Designing a minibinder against adenine phosphoribosyltransferase

The target is adenine phosphoribosyltransferase from Pelotomaculum thermopropionicum, a purine salvage enzyme that converts adenine to AMP. The site spans loops, strands and helices, mixing hydrophobic patches with basic side chains and hydrogen-bonding groups.

Target sequence: MDLKKKIREVPDFPREGINYKDISTLLLDGEAYRQAVQELARQCRYKAADLIVCPKLRGLVIGAPLSYILGTGLAVLQRPVRLPGDALSWQGMALGEDSFYLSREAVKPEMKVLVADELLATGGTAFTAIKMIEELGGEVVGTVFLIELTGLGGRAKLNDYDTISLVQYNF

Starting binder, a helical protein of 65 residues: PEEVYNKAMKAVDKYFKTGDSEIFLKEMKKIAKEYNSPKSIQVLIEVGTHAEDDDLFDRLMKELQ

Computed backbone of the complex, before any changes:
């Protein structure tokens, strides 16, 4: 199946020069969505990961089904929750930046971890996840993405790690 | 693009600390005005998904027009 045909491209949105990639059409097609996740699993199964770490929310549309297929644990990279009367309900540590939070219990020393996300653009989010995982003693065995925008340098930022992307666009 | 990413992530961080969507949109629009290339706008779109709020994302896309 040609997965690019299942990803809607919206030209000049939100402005001229941007060819927006809308995955809602892929997600609505259960066969296409299943095949996308199965192909990612096929490409990274040999890494024998123990855990998938993915950002909330869009990363979950890839990370959760991939975790299920591969039989791994799943941990979510997210923001601190702002709750009335309980400003901090998370038991993790914010590593490196205030932007992300990962439970300290999610990653044990010597765990093999895959970082998964919908989109690889700048690589900033994945790079931060990698540093947090390594700080906790985990081994990042690869990064996996549905879409890569090759013109934004993310693969180069992650050049010390195996990077798998299913569909590539120049920009 | 790393400079744009870092500036935009600071706006997301502030939004999560304050809950103030109007300041978030104002800051992202300011970044888009200062860094107006298509690649820079694509970085703002990438970062906008981290606000974890579809309505706010839609409003951001309107501001980036």
């Amino acid at each position: 199946m040609d997965l690019k045909k299942k990803i809607r491209e919206v030209p000049d949105f939100p402005r001229e020069g941007i060819n927006y990639k809308d995955i809602s059409t892929l997600l609505l097609d259960g066969e296409a969505y299943r095949q996308a996740v199965q192909e990612l699993a096929r490409q990274c199964r040999y890494k024998a990961a123990d855990l998938i770490v993915c950002p909330k929310l869009r990363g979950l549309v890839i990370g959760a089904p991939l975790s299920y297929i591969l039989g791994t644990g799943l941990a979510v990279l997210q923001r601190p929750v702002r709750l009335p009367g309980d400003a901090l309900s998370w038991q993790g540590m914010a590593l490196g930046e205030d932007s992300f939070y990962l439970s300290r219990e999610a990653v044990k020393p010597e765990m093999k971890v895959l970082v998964a996300d919908e989109l690889l653009a700048t690589g900033g989010t994945a790079f931060t996840a990698i540093k947090m995982i390594e700080e906790l003693g985990g081994e990042v065995v690869g990064t996996v993405f549905l879409i890569e925008l090759t013109g934004l340098g993310g693969r180069a930022k992650l050049n010390d790690y195996d990077t798998i992307s299913l569909v590539q666009y120049n920009f | 693009p790393e400079e744009v990413y870092n500036k935009a992530m600071k706006a997301v961080d502030k939004y999560f600390k304050t809950g103030d969507s109007e300041i978030f949109l104002k800051e992202m629009k300011k970044i888009a005005k200062e860094y107006n290339s298509p690649k820079s706008i694509q970085v703002l779109i990438e970062v906008g998904t981290h606000a974890e709020d579809d309505d706010l994302f839609d409003r951001l896309m309107k501001e980036l027009q």

All structures and binding outcomes here are computed predictions rather than measurements. Each variant is made from the best design so far. Substitutions are always in the binder, and their contact partners belong to the target.

1. Q: Gln42 rests against target Leu149, Leu152 and Phe171, His50 hydrogen-bonds to Thr125, and Glu52 meets Lys56, Leu57 and Arg79. Is the combination Gln42Glu, His50Tyr and Glu52Asp affinity-enhancing, affinity-reducing or affinity-neutral?

A: About affinity-neutral in the prediction, so the starting design stays. Tyr50 keeps a bond to target Thr125 and adds one to Asp117, while Asp52 forms a salt bridge with Lys56. Glu42 leaves the leucines, and binder Asp13 loses target Ser99, so gains and losses may cancel.

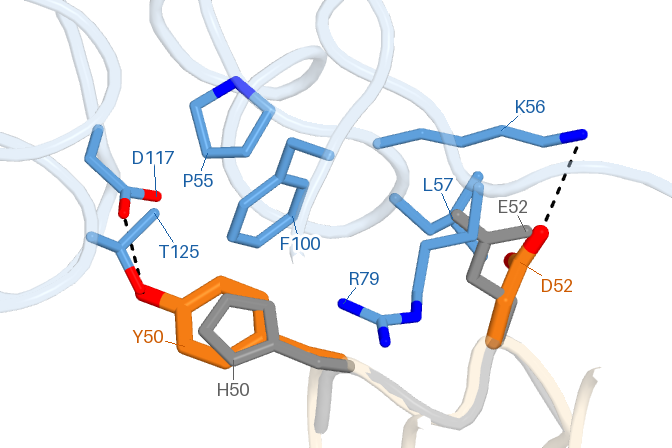
His50Tyr and Glu52Asp, with old side chains gray, new ones orange, and target residues including Lys56, Asp117 and Thr125 blue. Only one of the repeated predictions is pictured each time, with dashes for its possible hydrogen bonds; only those that persist from model to model count as bonds in the text.

2. Q: Ile45 touches target Pro14 and Tyr20, His50 bonds to Thr125, and Leu64 lies against Pro14. In which direction do Ile45Leu, His50Phe and Leu64Asp push binding?

A: Steeply downward, as modelled. No reliable bound arrangement emerges, so the new contacts are unknown. Phenylalanine cannot make histidine's hydrogen bond, and aspartate puts charge at a hydrophobic contact; either could contribute.

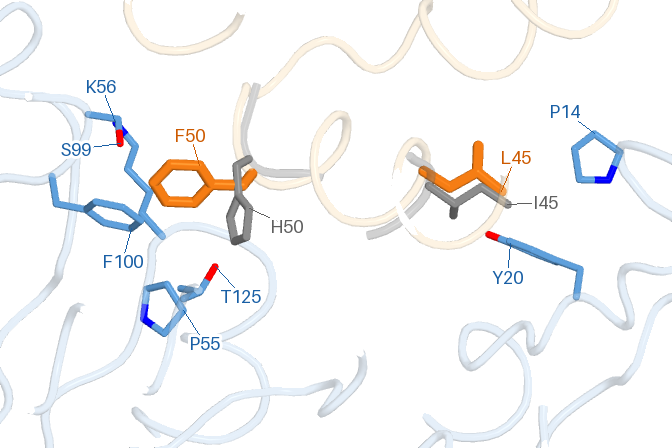
His50Phe and Ile45Leu, with target Pro14, Tyr20, Phe100 and Thr125.

3. Q: Tyr5 hydrogen-bonds to target Thr125, and Lys39 to the backbone of Gly151. Are Tyr5Phe and Lys39Tyr tolerated without loss of affinity?

A: No, predicted affinity is lost. Phe5 still covers target Gly124, and Tyr39 still meets Leu152 and Phe171, but the hydrogen bonds disappear. Their loss is a likely cause, though neither substitution is tested alone.

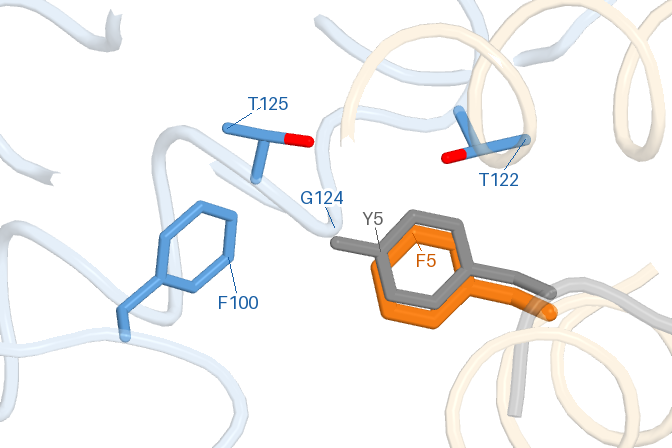
Tyr5Phe, with target Phe100, Thr122, Gly124 and Thr125.

4. Q: Pro1, Lys17 and Asn36 only graze target Thr122, Arg82 and Arg15, respectively. True or false: Pro1Val, Lys17Leu and Asn36Asp strengthen binding.

A: False; predicted binding is essentially unchanged, and the variant is not kept. Val1 brushes target Leu152, Asp36 brushes Arg15, and Leu17 has no lasting partner. These side chains probably contribute little from the rim.

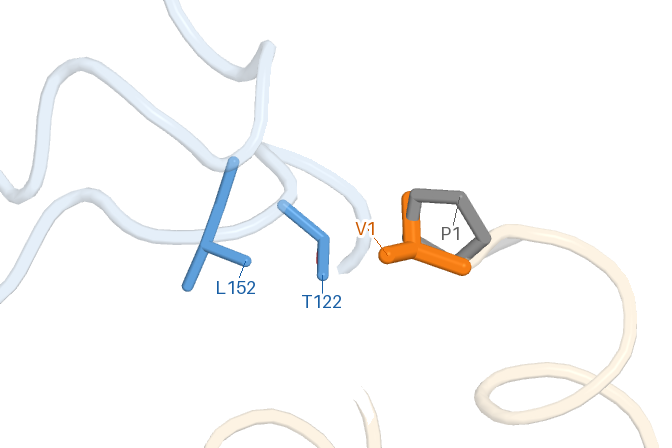
Pro1Val, with target Thr122 and Leu152.

5. Q: Ala32 skims target Arg15, while in helix 3 Pro38 sits against Gly17 and Phe171, and Ile41 against Arg15 and Ile18. Do Ala32Ser, Pro38Gln and Ile41Phe give a better, worse or equivalent binder?

A: A worse binder, by prediction. Gln38 trades proline's partners for target Ile18, Phe41 keeps the same neighbours, and binder Gln42 loses target Leu152. The larger side chains may disturb the seating of this helix.

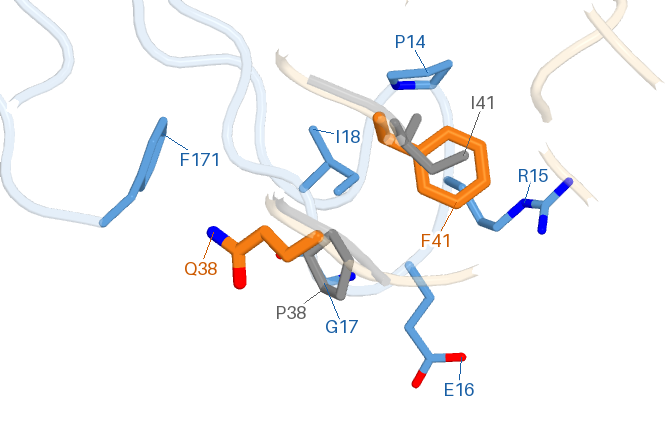
Pro38Gln and Ile41Phe, with target Arg15, Gly17, Ile18 and Phe171.

6. Q: Phe16 lies along target Arg79 and Arg82, Ser21 has no stable contact, and Asn36 grazes Arg15. Is the combination Phe16His, Ser21Asp and Asn36Pro affinity-enhancing, affinity-reducing or affinity-neutral?

A: Affinity-neutral, as computed, so it is set aside. His16 hydrogen-bonds to target Arg79, perhaps offsetting the lost packing against Arg82. Binder Asp21 and Pro36 remain peripheral.

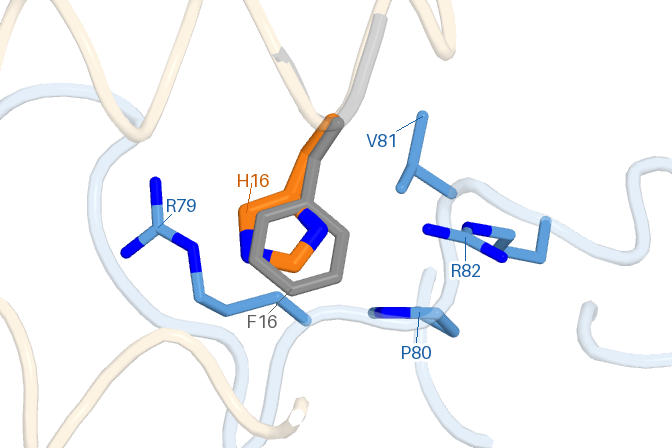
Phe16His, with target Arg79, Pro80, Val81 and Arg82.

7. Q: Glu46 hydrogen-bonds to the backbone and side chain of target Thr122, while Leu64 and Gln65 touch Pro14. In which direction do Glu46Ala, Leu64Glu and Gln65Met push binding?

A: Downward, in the prediction. Ala46 cannot bond to target Thr122 as glutamate does, and Glu64 disengages, although Met65 keeps Pro14 and takes over a backbone bond to Arg15. Losing the polar anchor and the leucine's packing could each matter.

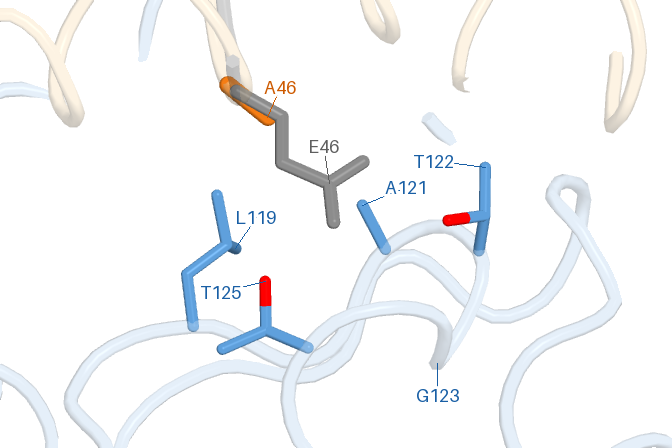
Glu46Ala, with target Leu119, Ala121 and Thr122.

8. Q: Lys17 brushes target Arg82, Ile41 meets Arg15 and Ile18, and Gln42 contacts Leu149, Leu152 and Phe171. Are Lys17Tyr, Ile41Gln and Gln42Phe tolerated without loss of affinity?

A: No, predicted affinity falls sharply. Gln41 and Phe42 retain those partners and Tyr17 grazes target Val81, while binder Leu64 loses its backbone bond to target Arg15. The contacts do not readily explain so large a drop.

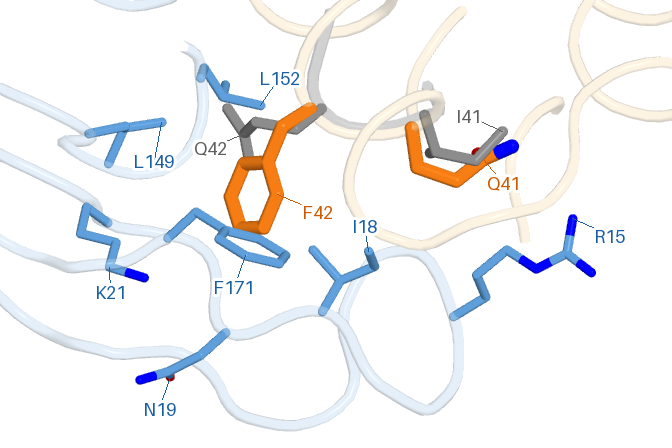
Gln42Phe and Ile41Gln, with target Arg15, Ile18, Leu149, Leu152 and Phe171.

9. Q: Tyr5 covers target Gly124 and bonds to Thr125, Phe16 touches Arg79 and Arg82, and Asp54 has no regular partner. True or false: Tyr5Trp, Phe16His and Asp54Glu strengthen binding.

A: True, predicted binding improves, and all three are carried forward. Trp5 lies across target Gly124 and Thr125 without tyrosine's hydrogen bonds, His16 meets Arg79 and Pro80, and Glu54 just reaches Leu57. Since His16 also appears in neutral variant 6, the broad indole or the longer glutamate seems the likelier cause.

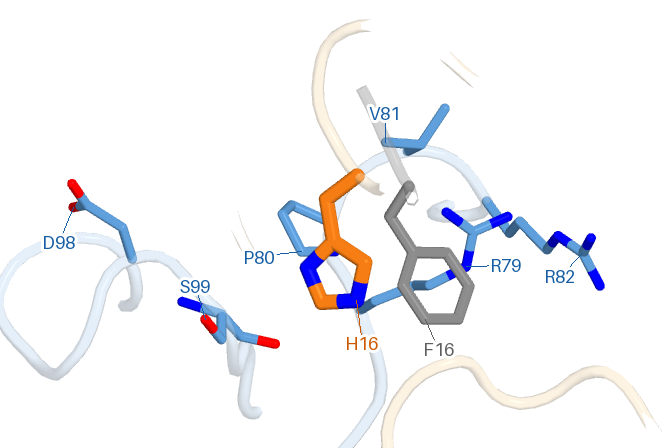
Phe16His, with target Arg79, Pro80, Arg82 and Ser99.

10. Q: Pro1 and Glu63 make no lasting contact, while the backbone of Ala51 now bonds to target Arg79. Do Pro1Leu, Ala51Thr and Glu63Ala give a better, worse or equivalent binder?

A: A better binder, as modelled, and it becomes the best design so far. Leu1 lightly touches target Leu152, Thr51 loses the Arg79 bond, and Ala63 stays out of contact. These changes leave the gain unexplained.

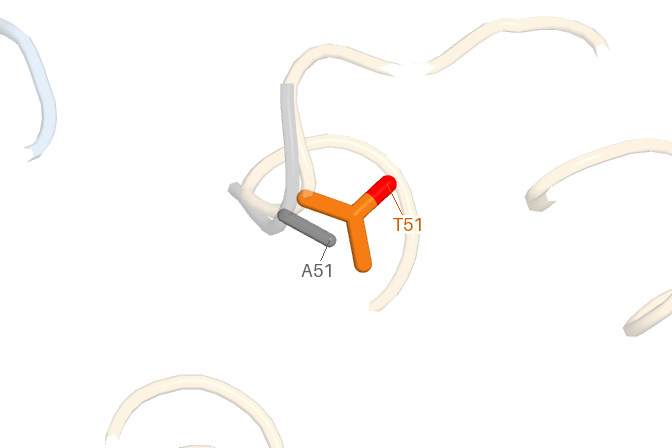
Ala51Thr, with no target residue close enough to be drawn.

11. Q: In helix 1, Asn6 has no stable partner and Met9 leans on target Phe100. Is the pair Asn6Thr and Met9Ala affinity-enhancing, affinity-reducing or affinity-neutral?

A: Affinity-reducing, by prediction. Ala9 contacts target Glu97 instead, which Thr6 also grazes, and binder Trp5 and Asp13 lose some packing. Alanine is probably too short to replace methionine against the aromatic ring.

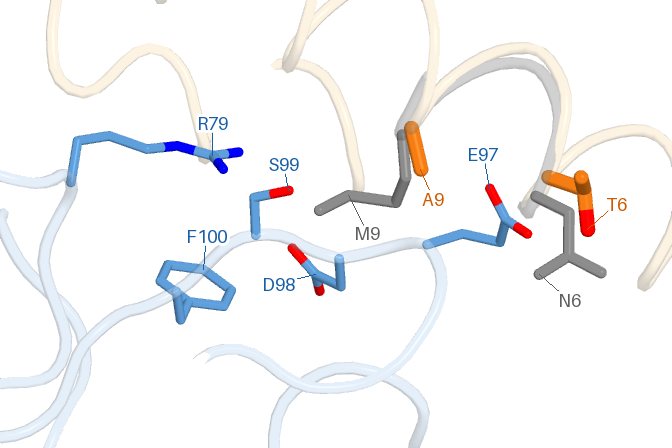
Met9Ala and Asn6Thr, with target Glu97, Ser99 and Phe100.

12. Q: Met9 touches target Phe100, Ile41 meets Arg15 and Ile18, and Glu54 now forms a salt bridge with Arg58. In which direction do Met9Ala, Ile41Trp and Glu54Arg push binding?

A: Far downward, as computed. The Phe100 contact and that salt bridge vanish, Trp41 keeps its neighbours, and binder Glu46 loses part of its hold on target Thr122. Repulsion between binder Arg54 and target Arg58 may compound the lost packing.

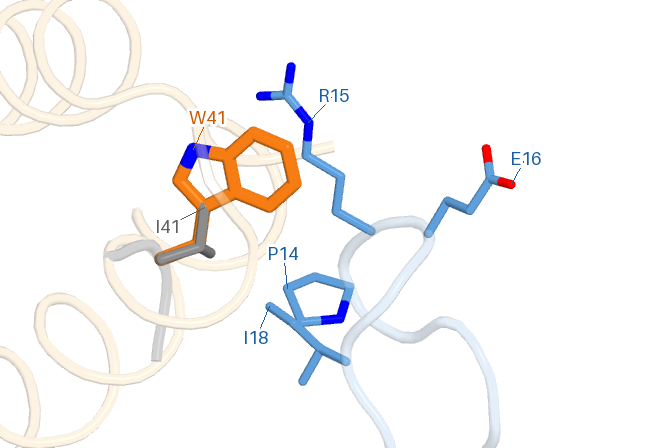
Ile41Trp, with target Pro14, Arg15, Glu16 and Ile18.

13. Q: Trp5 covers target Gly124 and Thr125, Lys39 bonds to Gly151, and Met61 nestles among Phe13, Pro14 and Tyr20. Are Trp5Tyr, Lys39Pro and Met61Glu tolerated without loss of affinity?

A: No, the predicted loss is large, and the binder cannot be placed reliably. The starting design accommodates Tyr5, so suspicion falls more on proline distorting helix 3 or glutamate bringing charge into a hydrophobic patch.

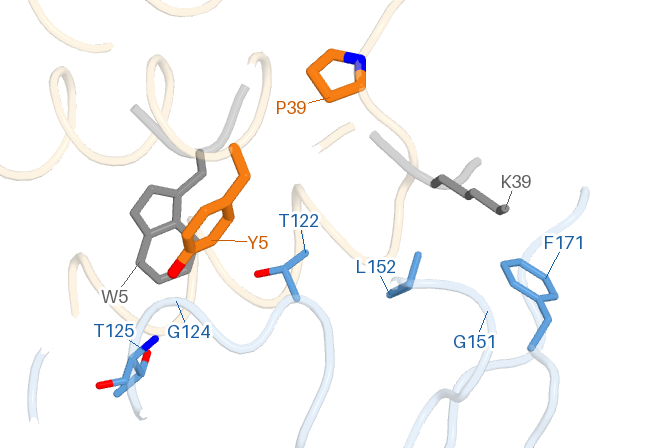
Trp5Tyr and Lys39Pro, with target Gly124, Thr125, Gly151 and Leu152.

14. Q: Lys39 bonds to the backbone of target Gly151, and Phe57 rests on Arg58. True or false: Lys39Tyr and Phe57Gln strengthen binding.

A: False; predicted binding gets weaker. Tyr39 keeps target Leu152 and Phe171 but drops the bond, and Gln57 hardly reaches Arg58. Variant 3 loses the same bond, suggesting that lysine's amino group matters, though neither variant isolates it.

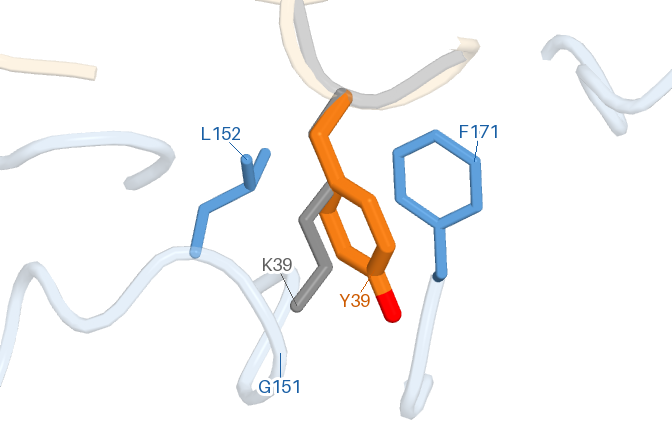
Lys39Tyr, with target Gly151, Leu152 and Phe171.

15. Q: Asn36, in a loop, skims target Arg15, and Thr49, in helix 3, sits against Arg58. Do Asn36Pro and Thr49Val give a better, worse or equivalent binder?

A: A better binder in the prediction, so both are kept. Their partners are unchanged, although binder Trp5 loses target Thr125. Valine may suit the hydrocarbon stem of target Arg58, and proline may stiffen the loop. Pro36 also appears in neutral variant 6, which points tentatively to valine.

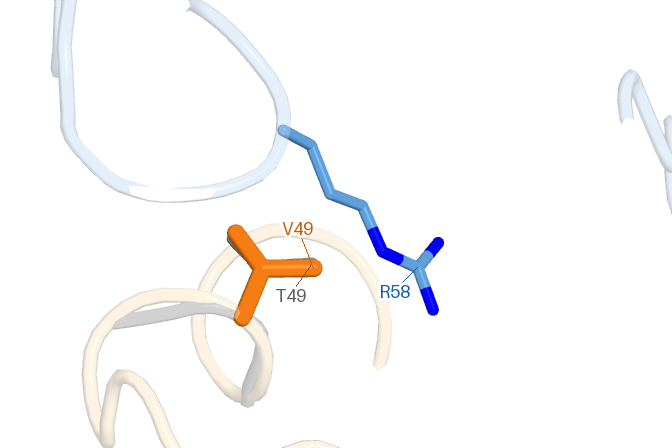
Thr49Val, with target Arg58.

16. Q: Gln42 meets target Leu149, Leu152 and Phe171, Val43 touches Thr122, and Met61 contacts Phe13, Pro14 and Tyr20. Is the combination Gln42Val, Val43Ser and Met61Val affinity-enhancing, affinity-reducing or affinity-neutral?

A: Affinity-reducing, as modelled. Val42 gains target Ile18 but loses Leu149 and Phe171, Ser43 only brushes Thr122, and Val61 misses Tyr20. The smaller side chains probably leave the interface underfilled.

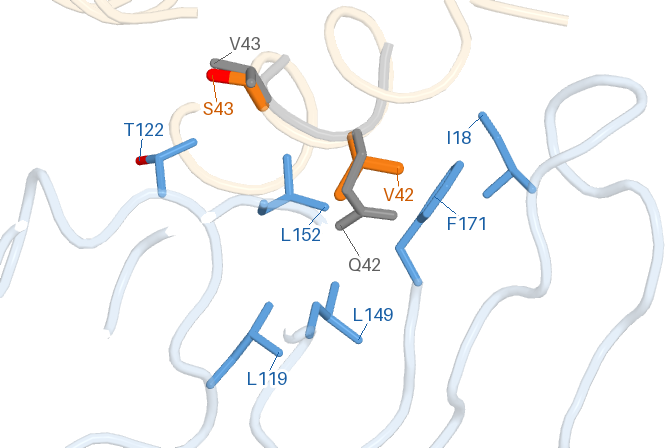
Gln42Val and Val43Ser, with target Ile18, Thr122, Leu149, Leu152 and Phe171.

17. Q: Lys17 has no lasting contact, Glu52 lies against target Lys56 and Gln78 and bonds to the Arg79 backbone, and Glu54 pairs with Arg58. In which direction do Lys17Glu, Glu52Asp and Glu54Asp push binding?

A: Downward, by prediction. Asp52 makes only glancing contacts and Asp54 loses the salt bridge, although binder Asp13 gains one with target Arg79. Reach probably matters as well as charge. Asp52 also appears in neutral variant 1, so the case is somewhat stronger at position 54.

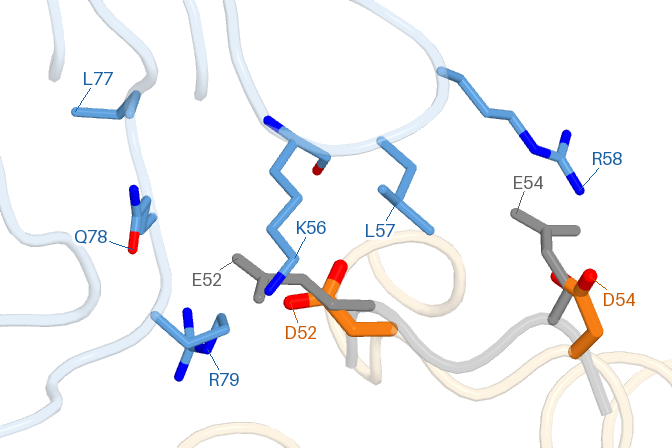
Glu52Asp and Glu54Asp, with target Lys56, Arg58, Gln78 and Arg79.

The best design overall is variant 15, predicted to bind far better than the start, with a confidently modelled interface. It carries Pro1Leu, Tyr5Trp, Phe16His, Asn36Pro, Thr49Val, Ala51Thr, Asp54Glu and Glu63Ala.

Final sequence: LEEVWNKAMKAVDKYHKTGDSEIFLKEMKKIAKEYPSPKSIQVLIEVGVHTEDEDLFDRLMKALQ

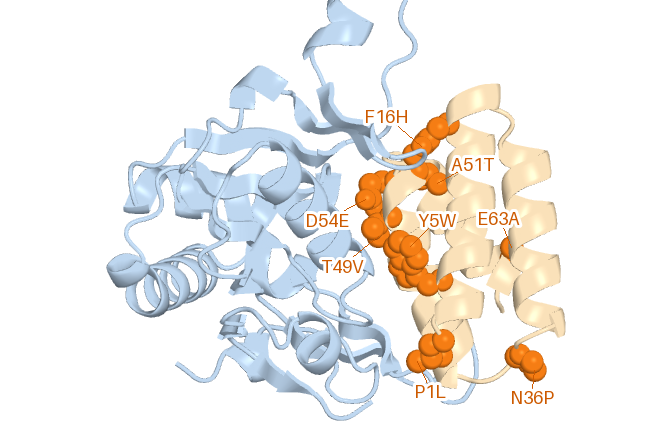
The final complex, with the target pale blue, the binder pale orange, and side chains that differ from the start as orange spheres.

The predictions favor an interface centred on binder helix 3, though each preference is inferred from grouped substitutions. Its polar anchors are Lys39, Glu46 and His50, which hydrogen-bond to target Gly151, Thr122 and Thr125, respectively. Around them, binder Pro38, Ile41, Val43, Ile45 and Val49 supply aliphatic packing, and Gln42 spans target Leu149, Leu152 and Phe171.

On the flanks, they favor a broad ring at binder position 5 over target Gly124, and sizeable hydrophobic side chains: Met9 against target Phe100, and Met61 and Leu64 around target Pro14. Long acidic side chains at binder positions 52 and 54 suit target Lys56, Arg58 and Arg79, with binder Phe57 also resting on Arg58. The predictions argue against shortening these side chains, replacing Lys39 or Glu46, reversing the charge at 54, putting acids at 61 or 64, or exchanging Ile41 for an aromatic or polar residue.